Engineer: The target is a VRR-NUC domain-containing protein from Mapvirus: MQPEARIGQKIRKYLEDDLGAFVFKVHGGPQMMAGLPDLIACYRGTFWGIEVKQPGQRPTPRQEWVHSMIKRAGGSVIVATCVEDVSSVIYDPV

The starting antibody Fv, numbered sequentially along each chain (H: heavy, L: light, target residues unprefixed), is: VH: QVQLVQSGAEVKKPGSSVKVSCKASGGDFEIHWHSWVRQAPGQGLEYLGEVNLLYRKANYNKKFKGRVTITADKSTSTAYMELSSLRSEDTAVYYCARGWISPENPGDRIAYWGQGTMVTVSS VL: DVVMTQSPLSLPVTLGQPASISCRSSQSLVDSEGDILLNWFQQRPGQSPRRLIYKVSNRASGVPDRFSGSGSGTDFTLKISRVEAEDVGVYYCMQGLLVPNTFGQGTKLEIK

Computed backbone of the complex, before any changes:
Amino acid sequence: MQPEARIGQKIRKYLEDDLGAFVFKVHGGPQMMAGLPDLIACYRGTFWGIEVKQPGQRPTPRQEWVHSMIKRAGGSVIVATCVEDVSSVIYDPV
Amino acid sequence: QVQLVQSGAEVKKPGSSVKVSCKASGGDFEIHWHSWVRQAPGQGLEYLGEVNLLYRKANYNKKFKGRVTITADKSTSTAYMELSSLRSEDTAVYYCARGWISPENPGDRIAYWGQGTMVTVSS
Amino acid sequence: DVVMTQSPLSLPVTLGQPASISCRSSQSLVDSEGDILLNWFQQRPGQSPRRLIYKVSNRASGVPDRFSGSGSGTDFTLKISRVEAEDVGVYYCMQGLLVPNTFGQGTKLEIK
């Protein structure tokens, strides 16, 4: 299991089990839009994109473009290296 | 059309702090990375850190851990870098820089540069 | 941290002749989308840096066609096909893949 996949599983578990969010794990493929977040969640009526990264890693330029479109549409995006990166912001979308 | 205008030169004593501002115009302030890079006299470029309001996240060069704070204020379209516990080796020109994100030319986090702010730390 | 190594560090060139600057990274700069996050900047005397090239080979807006970038793996090259007087300055490569961003040492280009 990839290290980011382990982090993503912990984040998904937190979102589903602790918050009761609806969570969809995005699996890449040739027919999928490039740059989509690793997880998409709906929590308390807000669309959340969650990009899972190792410490020191960044979103790709393509991912950042998608994140900007999500933000402009009224959604929120988190870049997370651990569950605490999600839990510290999930209550107040900005 | 992107402009980054920095605050004026500063002379500081060792042990004090400096806060440099960078007012951005052109493009969307809250979706781009705002970075800080310094250049000591006659030396190369050194990254300090970055902030992006979309992600509510700052990243720092570990070399400066605990001494650098980077923030941004959407209401004034201004990014800030504060360097504390100043030493003579911190004498440098401090640049703000901004990323650029577009569908045609997705840029890195450093696409546009401010004019630079000279910070002199005199013992 | 990713170490970026430029050569040469000093590059005297006859006006109108080509120039070539090497940059090598201590590790791959390929992101998860397959893009290579290597940039080139120019700093003219007394001025702020400006971006010349992003993602190895894409010219930034307003950069003349005489500038081109190439490379793969960990080895990258900036070329100027015909050096002009306005090209005097210091050229830096930078990796944008990992925090912290790191720059090469700089290559000072001068007209002989």

Analyst: Every structure and outcome here reflects how a predictive model sees the interface, and none is a laboratory measurement.

Engineer: What does H:Y55Q/L:D31H do?

Analyst: Predicted affinity falls sharply. In the starting design, H:Y55 in CDR-H2 hydrogen-bonds to H67 and lies against H67, V77 and V79, while L:D31 in CDR-L1 touches T60. The mutant has no reliable modelled pose, so its contacts are unknown and neither substitution can be singled out.

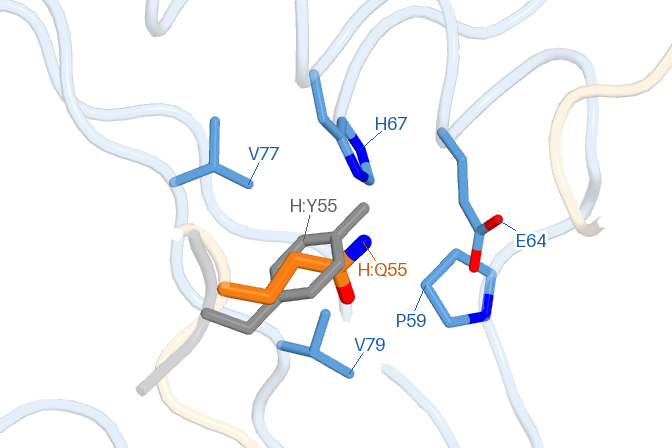
H:Y55Q overlaid on the earlier design's pose near H67, V77 and V79, with the old side chain gray, the new one orange and target residues blue. Throughout, dashed lines are the polar contacts of just the one model drawn; the text follows the consensus of the predictions, so the two can differ.

Engineer: And H:Y55H/L:N101Q?

Analyst: It ranks lower than the start. It alters both the tyrosine and L:N101 in CDR-L3, which hydrogen-bonds to R58. Again the pose is too uncertain to show what replaces those contacts, and the start remains the working design.

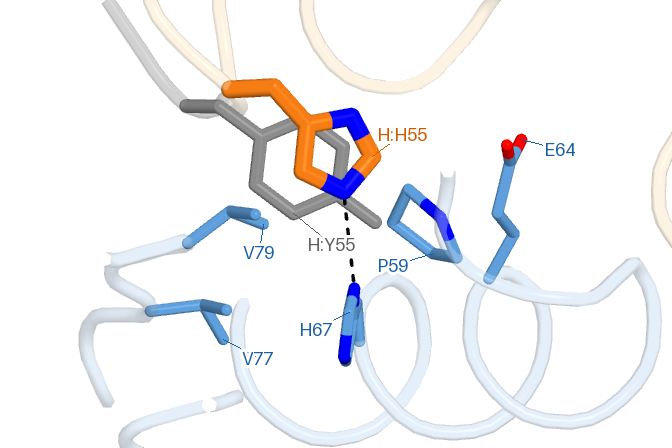
H:Y55H with target residues H67, V77 and V79.

Engineer: What about H:S102G, in CDR-H3?

Analyst: Predicted affinity rises, making this the working design. Serine and glycine both only graze W65, and H:R56 loses its contact with V94, so the contacts don't explain the gain. Glycine may let the loop settle more comfortably.

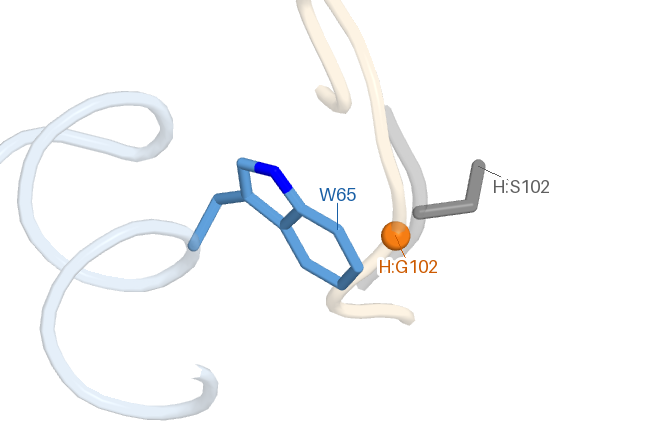
H:S102G beside target residue W65.

Engineer: How does H:Y55N fare by itself?

Analyst: It is predicted to bind far worse and is dropped. Asparagine loses the hydrogen bond to H67 and merely brushes V77, I78 and V79. Elsewhere, H:I31 leaves S68 and H:R109 loses its hydrogen bond to the P59 backbone. A short polar side chain probably cannot cover this largely hydrophobic patch as tyrosine does.

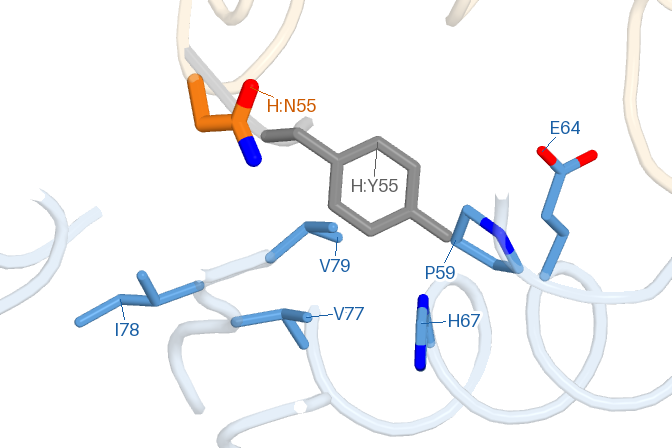
H:Y55N with target residues H67, V77, I78 and V79.

Engineer: What happens with L:E33D, in CDR-L1?

Analyst: The modelled interface improves, and the substitution is kept. Glutamate rests against T60 and R62, whereas aspartate both touches T60 and hydrogen-bonds to it. The shorter side chain seems to put the same charged group where the threonine can engage it.

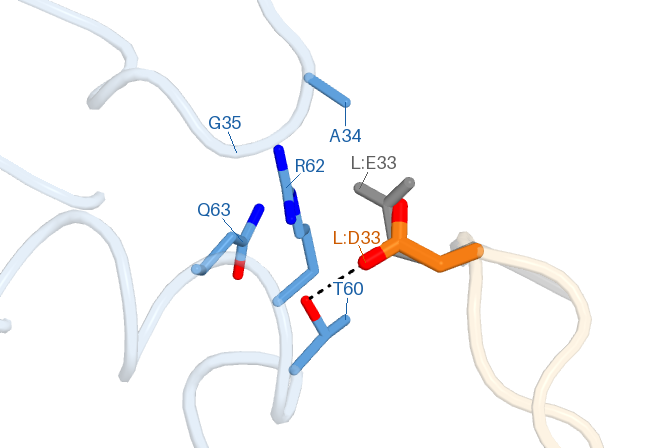
L:E33D near target residues T60, R62 and Q63.

Engineer: And L:G96S, in CDR-L3?

Analyst: Predicted affinity is about the same, so glycine stays. Either residue hydrogen-bonds to R58 through its backbone, which needs no side chain. Serine adds no new contact, and some are lost elsewhere, including H:Y55 with P59 and L:V99's packing against G56.

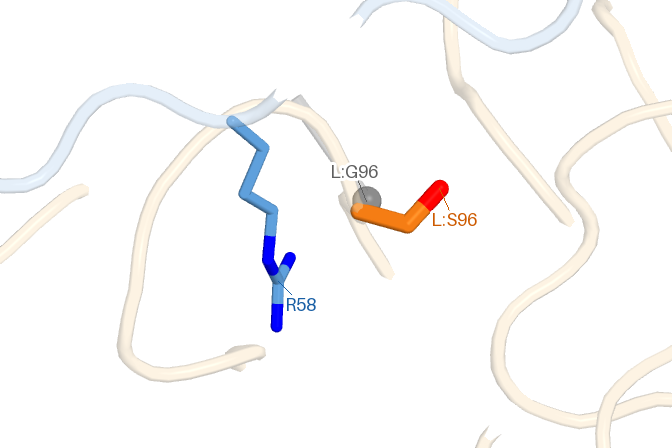
L:G96S beside target residue R58.

Engineer: What comes of H:L54F/H:I101V?

Analyst: This mutant ranks higher and becomes the working design. In CDR-H2, phenylalanine keeps leucine's contacts with H67 and K71, gives up S68 and reaches S76 and V77. In CDR-H3, valine touches E64 and W65 just as isoleucine does. Meanwhile H:D28 switches its salt bridge from R72 to K71, H:E30 meets K71, and H:K57 meets V79. The ring's wider coverage is a plausible cause, but the substitutions arrive together, so neither can claim the gain.

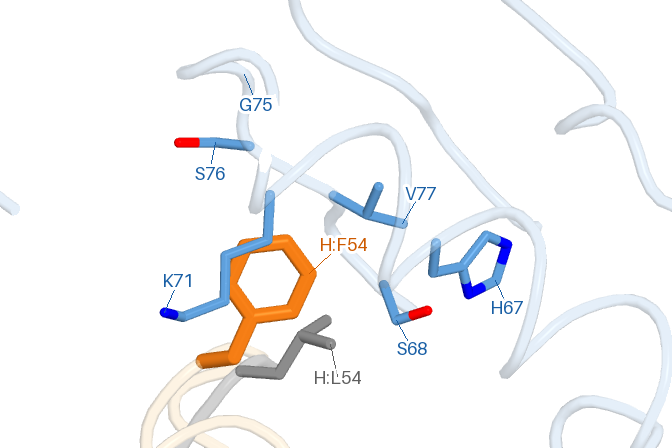
H:L54F among target residues H67, K71, S76 and V77.

Engineer: What about L:D33I?

Analyst: Predicted affinity decreases, so aspartate stays. In the working design it touches T60 and R62 and hydrogen-bonds to T60, while isoleucine retains only the R62 contact. A hydrocarbon side chain cannot make that bond, which supports the idea that a well-placed polar group matters here.

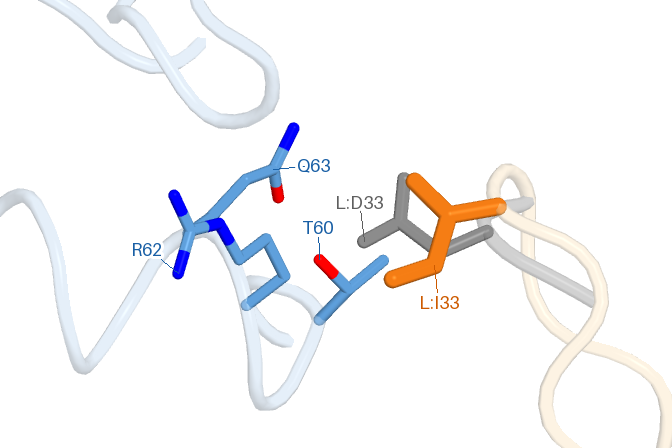
L:D33I with target residues T60, R62 and Q63.

Engineer: How does H:Y55F/H:K57W do?

Analyst: The modelled interface deteriorates badly, and neither substitution is kept. Phenylalanine still lies against H67, V77 and V79, but trades P59 for E64 and lacks the hydroxyl for the H67 hydrogen bond. Tryptophan keeps lysine's contact with V79 and adds T81. The missing hydroxyl, the added bulk in CDR-H2, or both could be responsible.

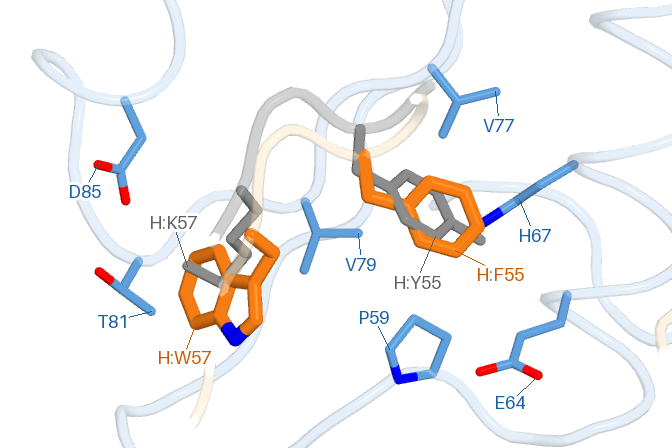
H:Y55F/H:K57W with target residues H67, V77, V79 and T81.

Engineer: And H:E30D, in CDR-H1?

Analyst: The ranking hardly moves, and glutamate stays. Aspartate preserves the salt bridge to K71 without packing against it, and H:K74 now sits near that like-charged lysine. Either acid appears to serve.

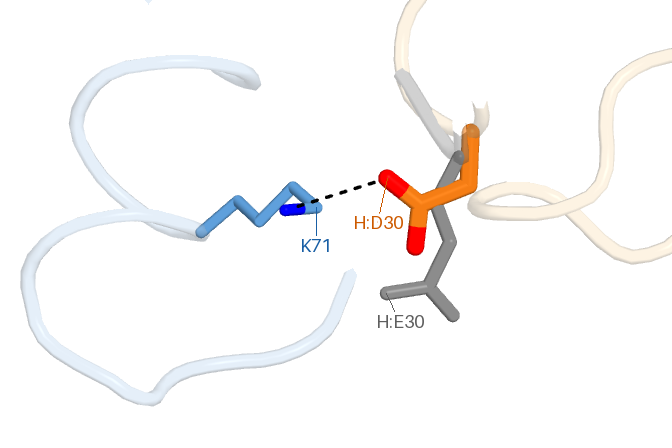
H:E30D beside target residue K71.

Engineer: What does H:R109N/L:S32E do?

Analyst: Predicted affinity increases, and both are carried forward. In CDR-H3, arginine forms a salt bridge with E64 but holds its positive charge close to R58. Asparagine gives up both interactions while still touching R58. In CDR-L1, serine scarcely reaches T60, whereas glutamate rests on it, forms a salt bridge with K53 and hydrogen-bonds to Q63. It also approaches the like-charged E4, and L:L98 loses Q57. Relief of repulsion at R58 and the new polar contacts could each contribute.

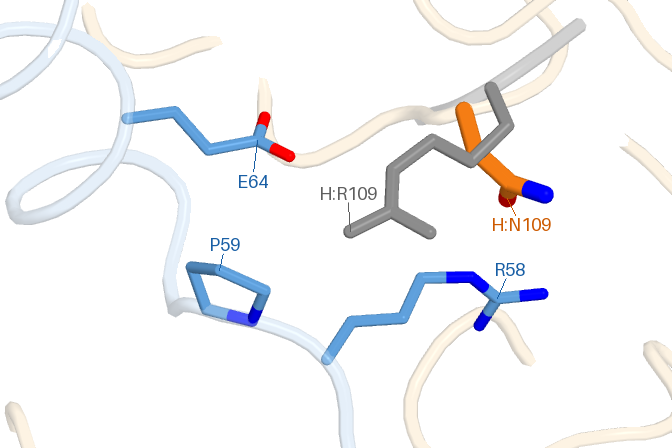
H:R109N with target residues R58, P59 and E64.

Engineer: What about H:N105P, in CDR-H3?

Analyst: It ranks about level with the working design and is not adopted. Asparagine touches P61 and R62, while proline makes no consistent target contact. Those contacts may be worth little, or a stiffer loop may offset their loss.

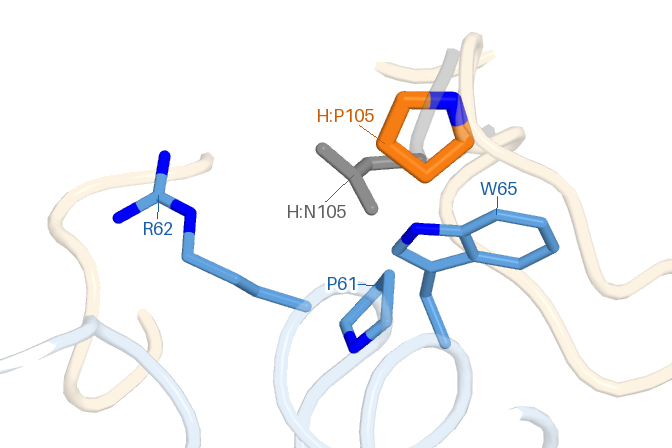
H:N105P near target residues P61, R62 and W65.

Engineer: And L:V99P, in CDR-L3?

Analyst: That mutant is predicted to bind worse, so valine stays. Valine touches G56 and R58, and its backbone hydrogen-bonds to that of G56. Proline keeps only the R58 contact. Its ring leaves no amide hydrogen and constrains the backbone, either of which could break the pairing.

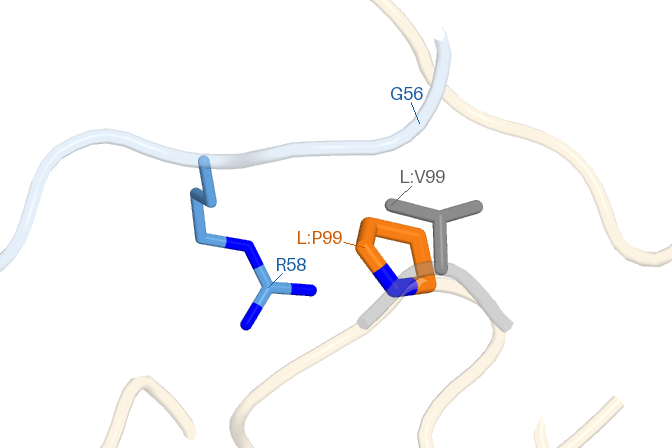
L:V99P with target residues G56 and R58.

Engineer: How does H:N109G compare?

Analyst: Predicted affinity is essentially unchanged, and asparagine remains. Glycine loses the R58 contact at no evident cost. This suggests that any benefit from H:R109N comes from removing arginine more than from adding asparagine.

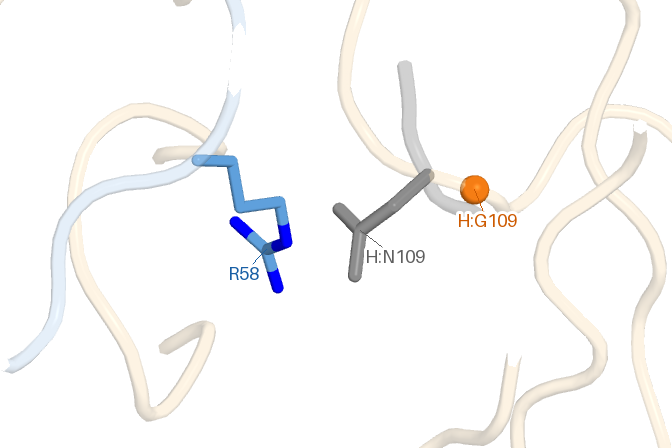
H:N109G beside target residue R58.

Engineer: What happens with H:R56K, in CDR-H2?

Analyst: The modelled interface holds roughly steady, and the working design keeps arginine. It rests against V89, which lysine only skims, so that contact seems to count for little.

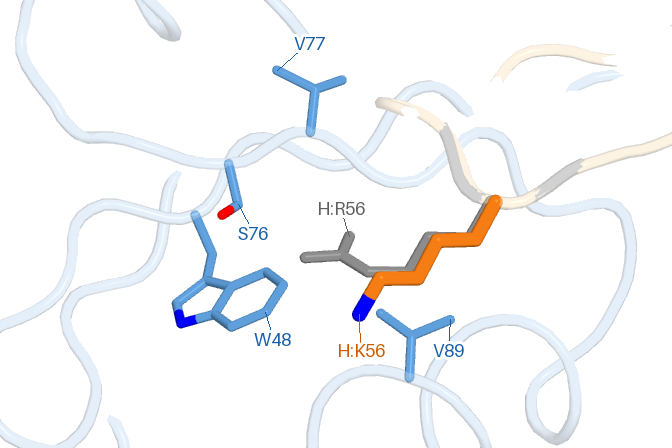
H:R56K near target residues W48, V77 and V89.

Engineer: And H:E50Q, in the same CDR?

Analyst: It ranks far lower and is set aside. Glutamate lies against R58 and forms a salt bridge with it, while glutamine has no stable target contact. The L:N101 hydrogen bond to R58 and the H:K57 contact with V79 also go, although L:L98 regains Q57. Since glutamine is nearly the same size, the lost charge is the likely cause.

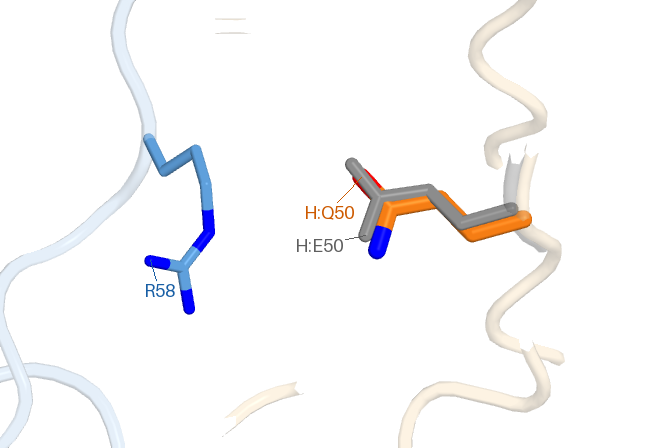
H:E50Q beside target residue R58.

Engineer: Which design comes out best overall?

Analyst: The one carrying H:L54F/H:I101V/H:S102G/H:R109N/L:S32E/L:E33D. It ranks far higher than the start, and its interface is predicted with confidence: VH: QVQLVQSGAEVKKPGSSVKVSCKASGGDFEIHWHSWVRQAPGQGLEYLGEVNLFYRKANYNKKFKGRVTITADKSTSTAYMELSSLRSEDTAVYYCARGWVGPENPGDNIAYWGQGTMVTVSS VL: DVVMTQSPLSLPVTLGQPASISCRSSQSLVDEDGDILLNWFQQRPGQSPRRLIYKVSNRASGVPDRFSGSGSGTDFTLKISRVEAEDVGVYYCMQGLLVPNTFGQGTKLEIK

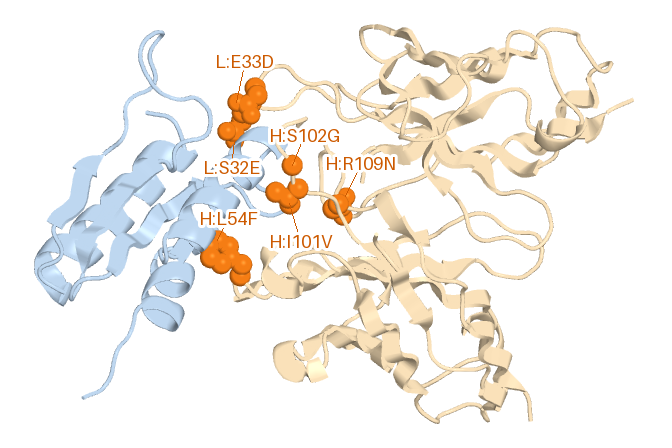
The final complex, with the target pale blue, the binder pale orange and side chains that differ from the start as orange spheres.

Engineer: So what does this target want from a binder?

Analyst: The predictions favor an acid at H:E50 facing R58, supported by hydrogen bonds from L:N101 and the L:G96 backbone. Beside them, L:V99 needs a backbone able to pair with G56. On the H67, V77 and V79 patch they favor H:Y55, which offers both a ring and a hydroxyl, and at T60 they favor the short acid L:D33. Glycine is preferred to serine at H:G102, for reasons the contacts leave open.

With less certainty, because the substitutions come in pairs, they favor an aromatic H:F54, an acidic L:E32 reaching K53 and Q63, and an uncharged residue at H:N109. The substitutions tried at H:E30, H:R56, H:N105 and L:G96 make little difference. The changes to avoid are neutralizing H:E50, putting a small polar residue in place of H:Y55, making L:D33 hydrophobic and replacing L:V99 with proline.